# Designing a minibinder for a Brassica pectinesterase inhibitor domain-containing protein

The target is a pectinesterase inhibitor domain-containing protein from Brassica.

Target sequence: MCYNSLSSYSSTIKSDPIKLCITSLNINLKSAKKASSVVSSLLKKAKSTSSPEVPILKDCLEEMKDTVDELKQATAEMKNLNGGGISKEEHLRNVKTWVSSALTDESTCTDELEEGEANADTKKKVKKAISELSWTTSNTLALMTNYLGY

Starting binder: NEDEELLKEIKKLLRELGYNPDNNKKLHFKIMAIMFNLPVEDLKKAKKKAKEIVKEVDDDEKVKENIEQIIFIIELMIEDKEEEEQ

This is the structural model for those sequences.
Amino acid sequence: MCYNSLSSYSSTIKSDPIKLCITSLNINLKSAKKASSVVSSLLKKAKSTSSPEVPILKDCLEEMKDTVDELKQATAEMKNLNGGGISKEEHLRNVKTWVSSALTDESTCTDELEEGEANADTKKKVKKAISELSWTTSNTLALMTNYLGY
Amino acid sequence: NEDEELLKEIKKLLRELGYNPDNNKKLHFKIMAIMFNLPVEDLKKAKKKAKEIVKEVDDDEKVKENIEQIIFIIELMIEDKEEEEQ
């Protein structure tokens, strides 16, 4: 019977930091799509009852759509590091800028929600979805810094 | 058996991250890198261990929230890998 140590397993896996960052971006994007769906579903319900929270949910949905688009662009650029006639380093800086912009848009949604007239249940659901998303966005930035130096 | 020992070590590291998510950033990212490359079956076992931690730390809401964030990431990894198996 053989034991696998985490050190041995980790050494085998860590040989491709670009692949790790792409994986993190895919998870980040999936989380953004889920958060967007949460906000979209709440907006649909708010519209059906003419709720005063409609304007805040519309603004937040726009921020989530921007987040999704920014993460899609980051992912595409990360998969094309040799393209576009610019250096790999410039591509990686662009990816970091896209992901940082996504984090800003996530914060904008939660800030607007906190200041607005959304009911407590809506605030709780959106804050939970955005908190989960922001964790994945921050994890992506940290992986880029830790493994790629950007 | 060897799977149980590996999962026991994973549970210990997940507990440490729950208590101190920012305290050892190198260890945190090493664990996430390992998890990103685990097969679905091992991710499901890691999720179960993380849920055990949530029950064990009932009196510390911040640690619970940290572990629940880790569970969320594991769930997304499972979904992503199951889609790739299609």

All structures and binding effects described here are computed, not measured.

## Round 1: I34T, N37I and F72I

With I34T, N37I and F72I, the design is predicted to bind more weakly than the start. Originally, binder Ile34 rests against the target's Leu6, Tyr9 and Ser10, binder Asn37 grazes target Tyr9, Ile13 and Leu20, and binder Phe72 covers target Ser31 and Glu132. Shrinking positions 34 and 72 may cost nonpolar contact, but the variant cannot be placed reliably, so the cause stays uncertain.

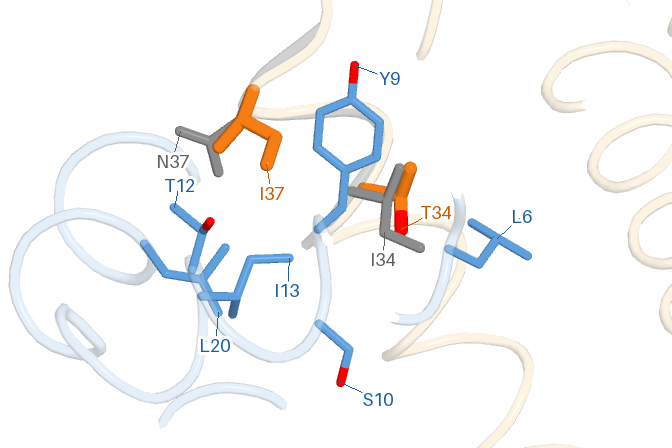
I34T and N37I near target Leu6, Tyr9, Ile13 and Leu20, with old side chains gray, new ones orange and target residues blue. These views use one predicted model apiece and draw its polar contacts as dashes; the text counts only contacts that most of the models share.

## Round 2: A33V and I73V

A33V and I73V give what is expected to be a stronger binder, and both are carried forward. Binder position 33 trades contact with target Leu20 for Tyr147, while binder Val73 keeps target Trp135 but lets go of Thr136. The extra bulk at 33 may fill a nonpolar gap, though neither replacement is tested alone.

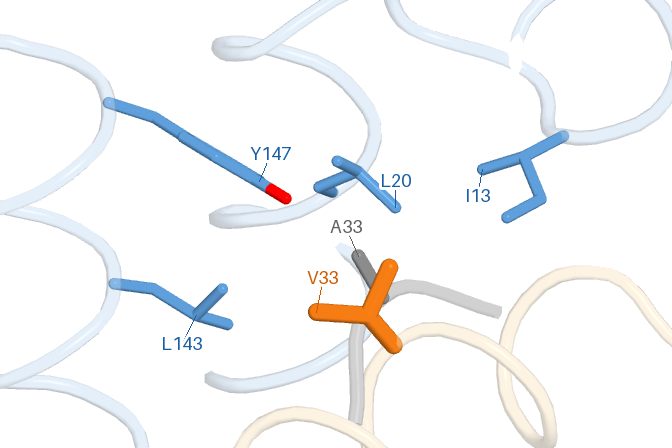
A33V with target Ile13, Leu20, Leu143 and Tyr147.

## Round 3: L6F, E9D and H28R

L6F, E9D and H28R leave predicted binding about level with the best design so far and are not kept. Like histidine, binder Arg28 lies against target Trp135, and it adds hydrogen bonds to that residue's backbone and to Asn139. However, binder position 6 loses target Thr12 and Ile13, and Asp9 finds no steady partner. Gains and losses may cancel.

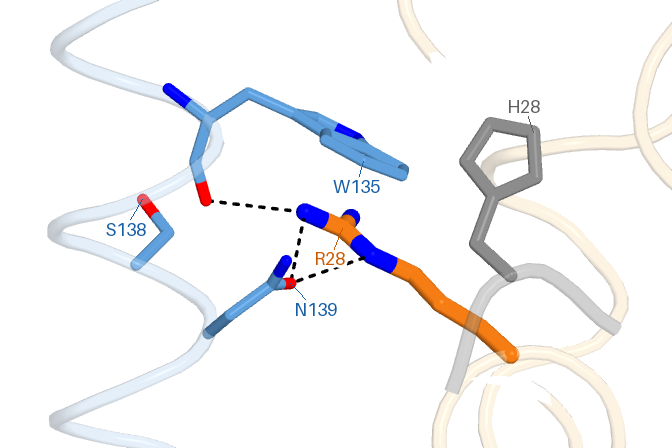
H28R with target Trp135, Ser138 and Asn139.

## Round 4: N37K, I70W and E79Y

The design carrying N37K, I70W and E79Y is predicted to bind far more weakly. Beforehand, binder Asn37 touches target Ile13 and hydrogen-bonds to the Lys14 backbone, binder Ile70 meets target Trp135, and binder Glu79 forms a salt bridge with target Lys34. Added charge at 37 or crowding at 70 could be responsible, but no dependable arrangement of the complex emerges to show it.

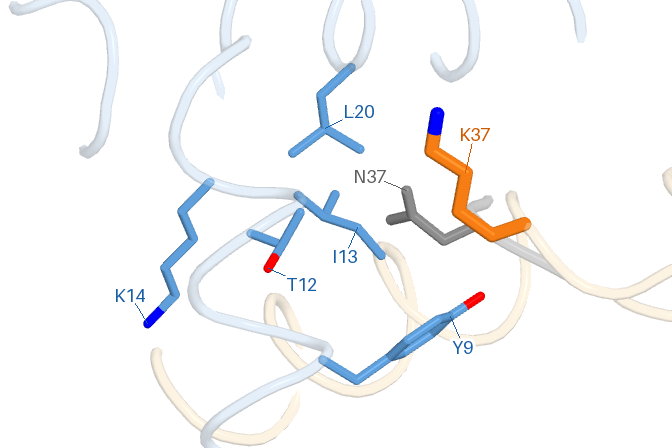
N37K with target Tyr9, Ile13, Lys14 and Leu20.

## Round 5: E9V and E83L

A much weaker binder is expected from E9V and E83L. Binder Val9 makes firmer contact with target Leu6 than glutamate does, but binder Leu83 only brushes target Lys30, where Glu83 forms a salt bridge. Losing that charge pair is the likelier cause, although the replacements are not separated.

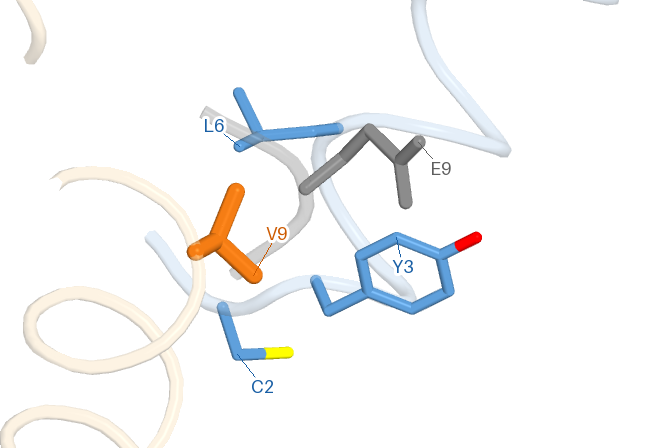
E9V near target Cys2, Tyr3 and Leu6, with the old binder superimposed on the new pose.

## Round 6: E2Q, E5Q and E9N

Together, E2Q, E5Q and E9N are predicted to make the design bind more weakly. Binder Gln2 gains target Thr12, position 5 still has no lasting contact, and Asn9 loses a faint touch on target Leu6 and Tyr9. These contacts do not explain the drop, though removing negative charge might matter against a lysine-rich target.

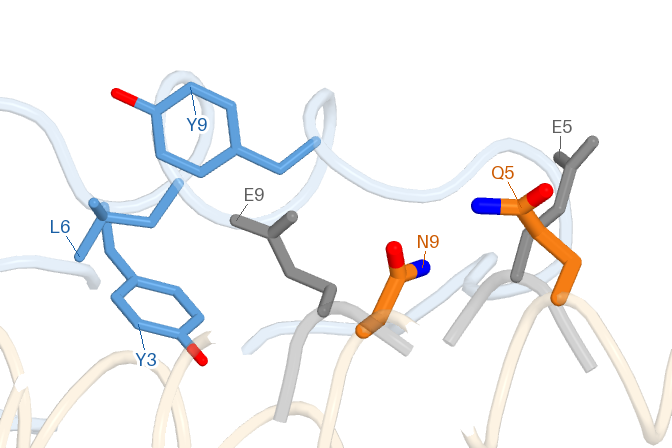
E9N and E5Q with target Tyr3, Leu6 and Tyr9.

## Round 7: F29V, M32F and Q69K

With F29V, M32F and Q69K, the design is predicted to bind more tightly and becomes the best design so far. The binder shifts on the target. Where binder Met32 touches target Trp135 and Asn139, Phe32 spreads across Leu20, Thr23, Ser24, Ile27, Asn139 and Leu143. Binder Val29 only skims the target surface around Ala142 and Tyr147 that Phe29 covers. Binder Lys69 preserves the hydrogen bond to target Ser131, and binder Asp80 gains one to target Asn26.

Seating a ring between the target's helices plausibly drives the gain, with the smaller residue at 29 perhaps allowing the shift, but the credit belongs to the set.

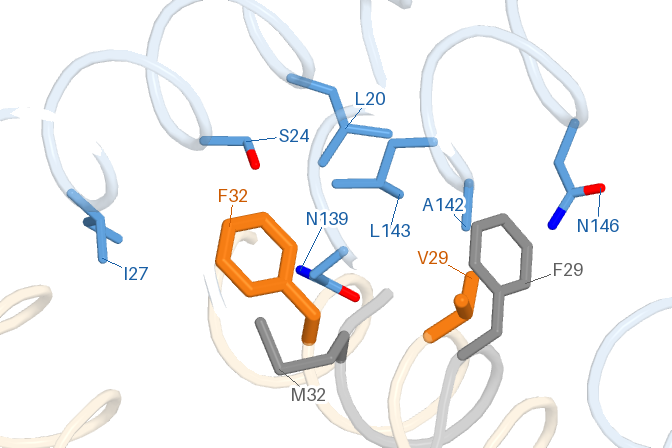
M32F and F29V with target Leu20, Ser24, Ile27, Asn139 and Leu143.

## Round 8: F36Y

F36Y makes little difference to predicted binding, so phenylalanine stays. Binder Tyr36 retains target Leu20 and Thr23 and exchanges Lys19 for Ile13 as the pose moves. The added hydroxyl seems tolerated but finds no hydrogen bond to the target.

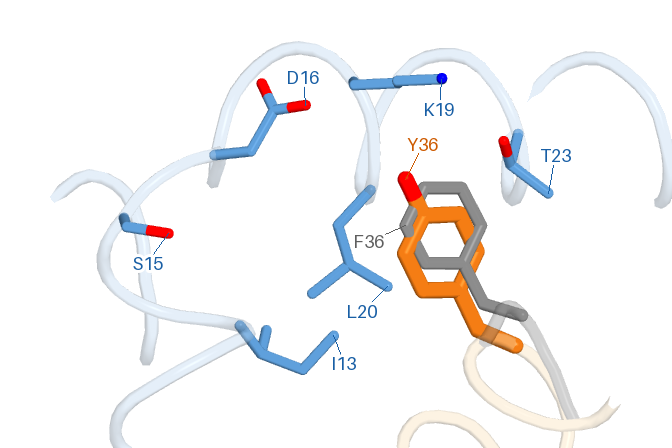
F36Y with target Ile13, Lys19, Leu20 and Thr23.

## Round 9: K30E

After K30E, the design is expected to bind about as tightly as before, and the replacement is dropped. Both lysine and glutamate at binder position 30 lean on target Leu6, which suggests that their carbon stems matter more than the sign of their charge.

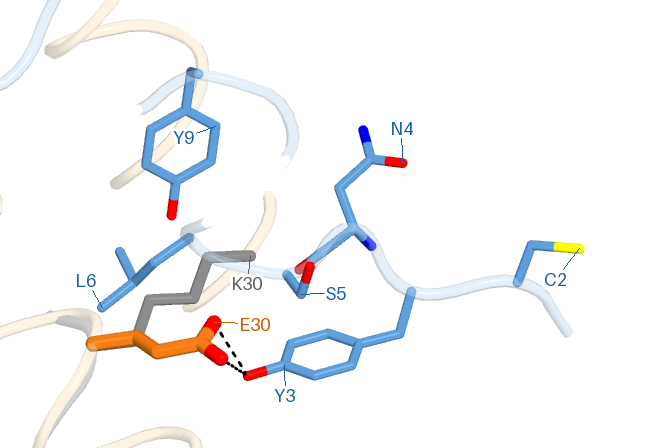
K30E with target Tyr3, Leu6 and Tyr9.

## Round 10: K26F and L76Q

K26F with L76Q is expected to yield a weaker binder. Binder Phe26 reaches target Tyr3, where lysine has no stable contact. Binder Gln76 keeps target Ile27 and Lys30 and hydrogen-bonds to the latter, but gives up leucine's contacts with Ser31 and Lys34. The new bond may not repay the lost nonpolar cover, though Phe26 could also contribute.

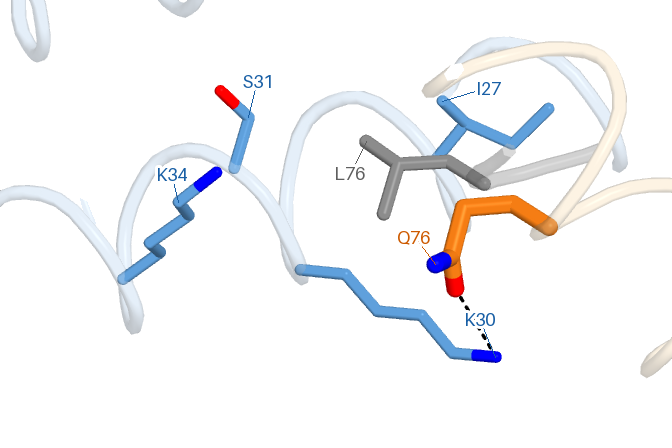
L76Q with target Ile27, Lys30, Ser31 and Lys34.

## Round 11: V29T

V29T alone is predicted to make the design bind more weakly. Binder Thr29 settles against target Leu143, which valine only grazes, while binder Asp80 loses its hydrogen bond to target Asn26. Since the side chains are similar in size, the likely cost is an unpaired hydroxyl beside a nonpolar surface.

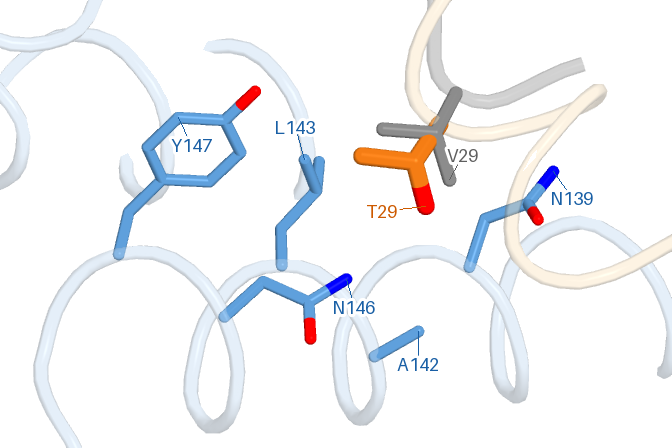
V29T with target Ala142, Leu143, Asn146 and Tyr147.

## Round 12: F36S, I70M and F72R

Combining F36S, I70M and F72R gives a design expected to be a weaker binder. Binder Ser36 hardly reaches target Leu20 and loses Lys19 and Thr23, while binder Met70 keeps target Trp135. Binder Arg72 forms a salt bridge with target Glu132 but sits near the like charge of Lys34. Lost packing and repulsion may both contribute.

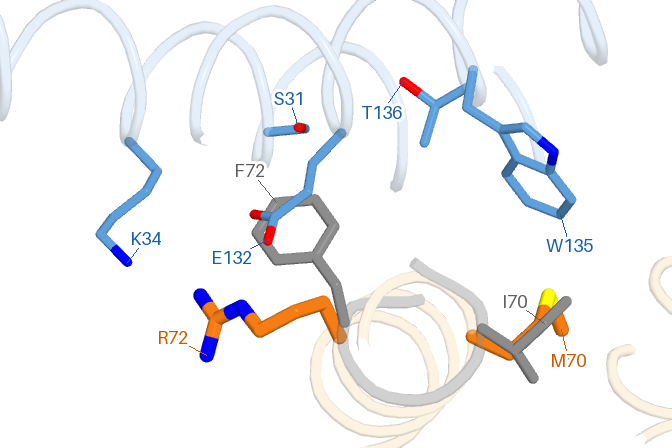
F72R and I70M with target Ser31, Lys34, Glu132 and Trp135.

## Round 13: H28A and F72H

Predicted binding is essentially unchanged by H28A and F72H, and neither is kept. Binder Ala28 still touches target Trp135 but lacks histidine's hydrogen bond. Binder His72 loses target Lys34 while hydrogen-bonding to Ser31 and Glu132, so a polar ring appears to suit this polar patch.

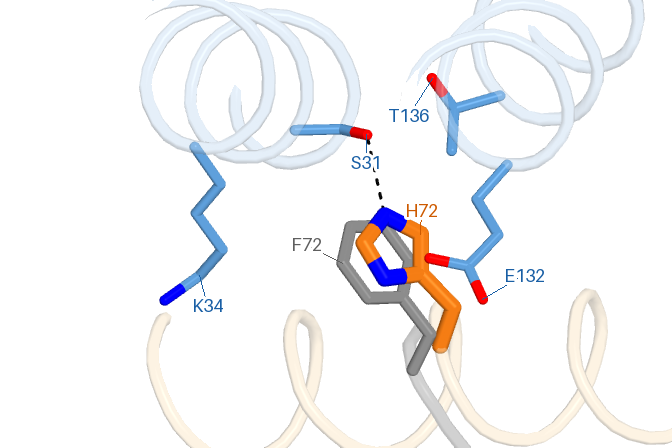
F72H with target Ser31, Lys34, Glu132 and Thr136.

## Round 14: L6M, F32Q and F72R

With L6M, F32Q and F72R, the design is predicted to bind much more weakly, and its pose shifts. Of phenylalanine's broad footprint on the target, binder Gln32 retains only Asn139. Binder Met6 loses target Ile13, and binder Arg72 again pairs with target Glu132 while approaching Lys34. The drop exceeds that of round 12, which also has Arg72, pointing tentatively to position 32.

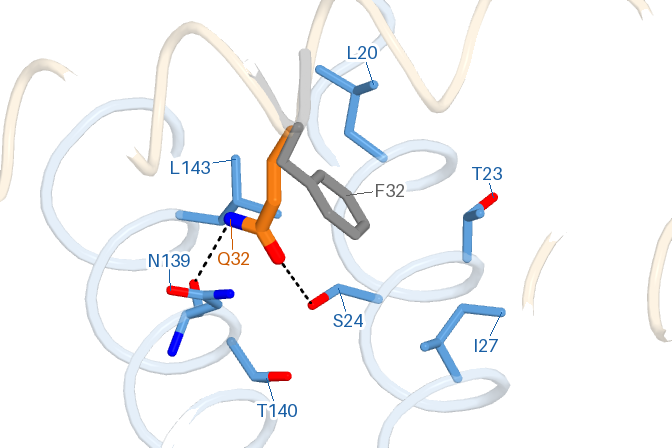
F32Q with target Leu20, Ser24, Ile27, Asn139 and Leu143.

## Round 15: E5D

E5D is expected to leave binding about the same and is not adopted. Binder Glu5 brushes target Tyr9, whereas Asp5 brushes Cys2 and Tyr3. Shortening this peripheral side chain while keeping its charge appears to matter little.

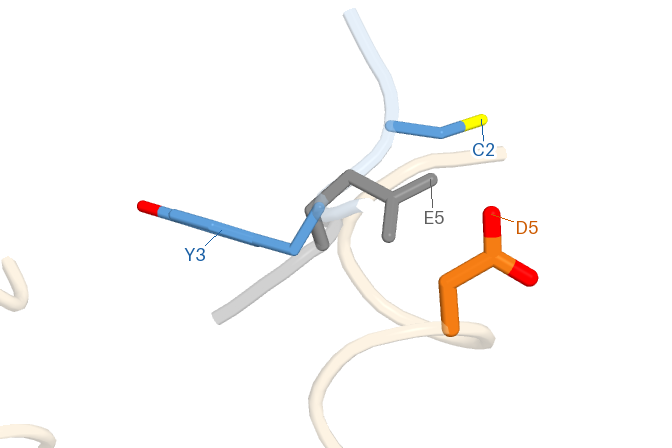
E5D near target Cys2 and Tyr3, with the old binder superimposed on the new pose.

## Round 16: V29A, F32L and F36W

V29A, F32L and F36W produce what is expected to be a far weaker binder. Binder Ala29 remains in marginal contact, and Trp36 meets the same target residues as phenylalanine. Binder Leu32 holds target Asn139 and Leu143 but loses Leu20, Thr23, Ser24 and Ile27. This suggests that being nonpolar is not enough at 32, although the other replacements may share the blame.

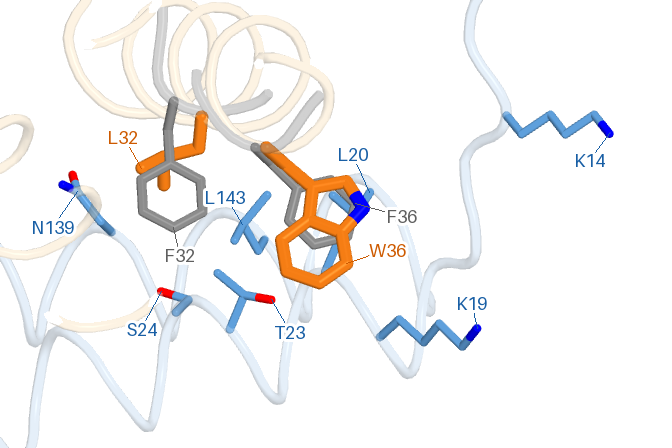
F32L and F36W with target Lys19, Leu20, Thr23, Asn139 and Leu143.

## Round 17: H28M, F36L and E79Q

The design with H28M, F36L and E79Q is predicted to bind about as tightly as the best design so far, which stands. In a shifted pose, binder Met28 touches target Trp135 without a hydrogen bond, and binder Gln79 loosens its contact with target Lys30. Binder Leu36 keeps target Leu20 and Thr23 and swaps Lys19 for Ser24, so a ring seems optional there.

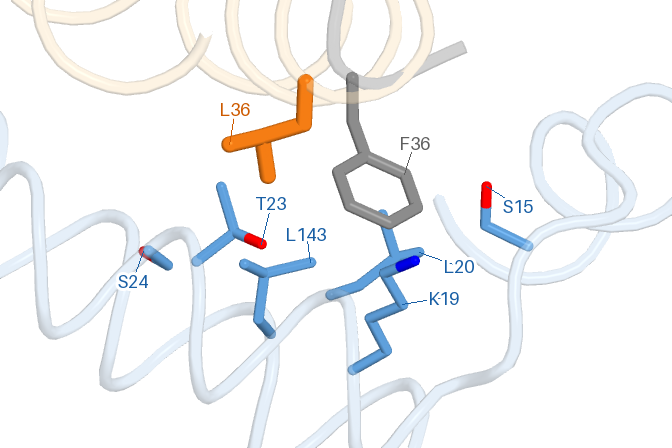
F36L with target Lys19, Leu20, Thr23 and Ser24.

## Round 18: E5I and K30L

E5I and K30L are predicted to make the design bind more weakly. The pose moves, binder position 5 loses its slight touch on target Tyr9, and binder position 30 loses target Leu6. Neither new side chain finds a steady partner, so the added nonpolar surface apparently goes unused.

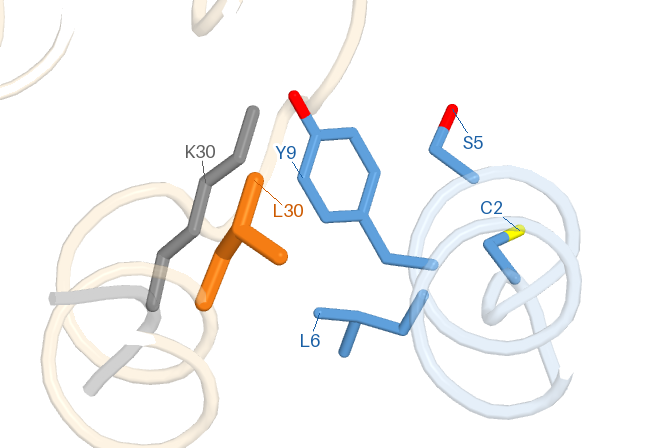
K30L with target Cys2, Ser5, Leu6 and Tyr9.

## Round 19: N37M

N37M gives a design expected to be a stronger binder, and it is carried forward. Binder Asn37 touches target Ile13 and hydrogen-bonds to Ser15, whereas Met37 lies against Tyr9. Binder Met77 also gains target Thr23, while binder Phe32 loses it. Flexible, uncharged methionine may suit the tyrosine ring better than branched isoleucine or charged lysine, though those appear only alongside other replacements.

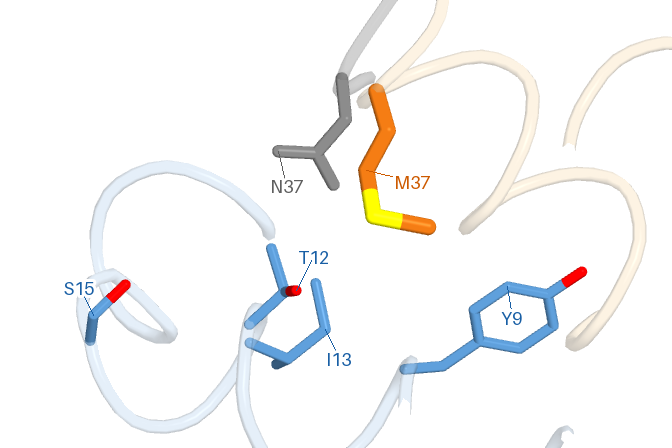
N37M with target Tyr9, Thr12, Ile13 and Ser15.

## The resulting design

The best design overall carries F29V, M32F, A33V, N37M, Q69K and I73V. It is predicted to bind far more tightly than the start, with a confidently modelled interface.

Final binder: NEDEELLKEIKKLLRELGYNPDNNKKLHVKIFVIMFMLPVEDLKKAKKKAKEIVKEVDDDEKVKENIEKIIFVIELMIEDKEEEEQ

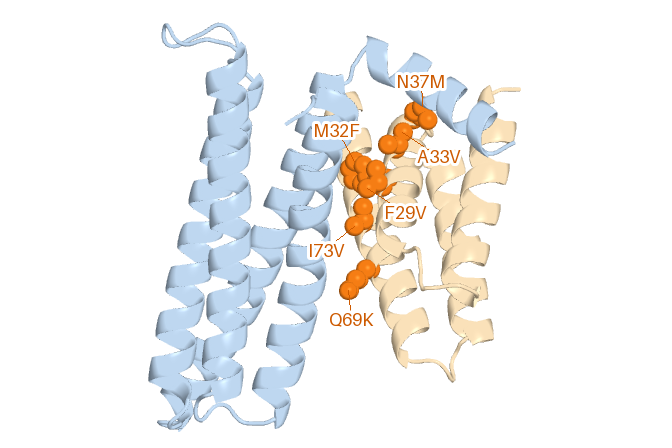
The final complex, with the target pale blue, the binder pale orange and side chains that differ from the start as orange spheres.

## What the predictions favor against this target

The binder's second and fourth helices carry the interface. On the second, the predictions favor phenylalanine at 32, between target Leu20, Ile27 and Leu143, with valine at 29 and 33 and methionine at 37 against target Tyr9. Binder position 36 accepts phenylalanine, tyrosine or leucine over target Leu20 and Thr23, while 28 tolerates varied side chains.

On the fourth helix, the favored design sets Lys69, Ile70 and Val73 around target Trp135, and Leu76 and Met77 against target Ile27. Binder position 72 suits phenylalanine or histidine, and Glu83 supplies a salt bridge to target Lys30.

The clearest thing to avoid is threonine at binder position 29. On evidence from combined replacements, the predictions also disfavor glutamine or leucine at 32, serine at 36, arginine at 72, glutamine at 76, loss of the acid at 83, and stripping negative charge from the binder's first helix.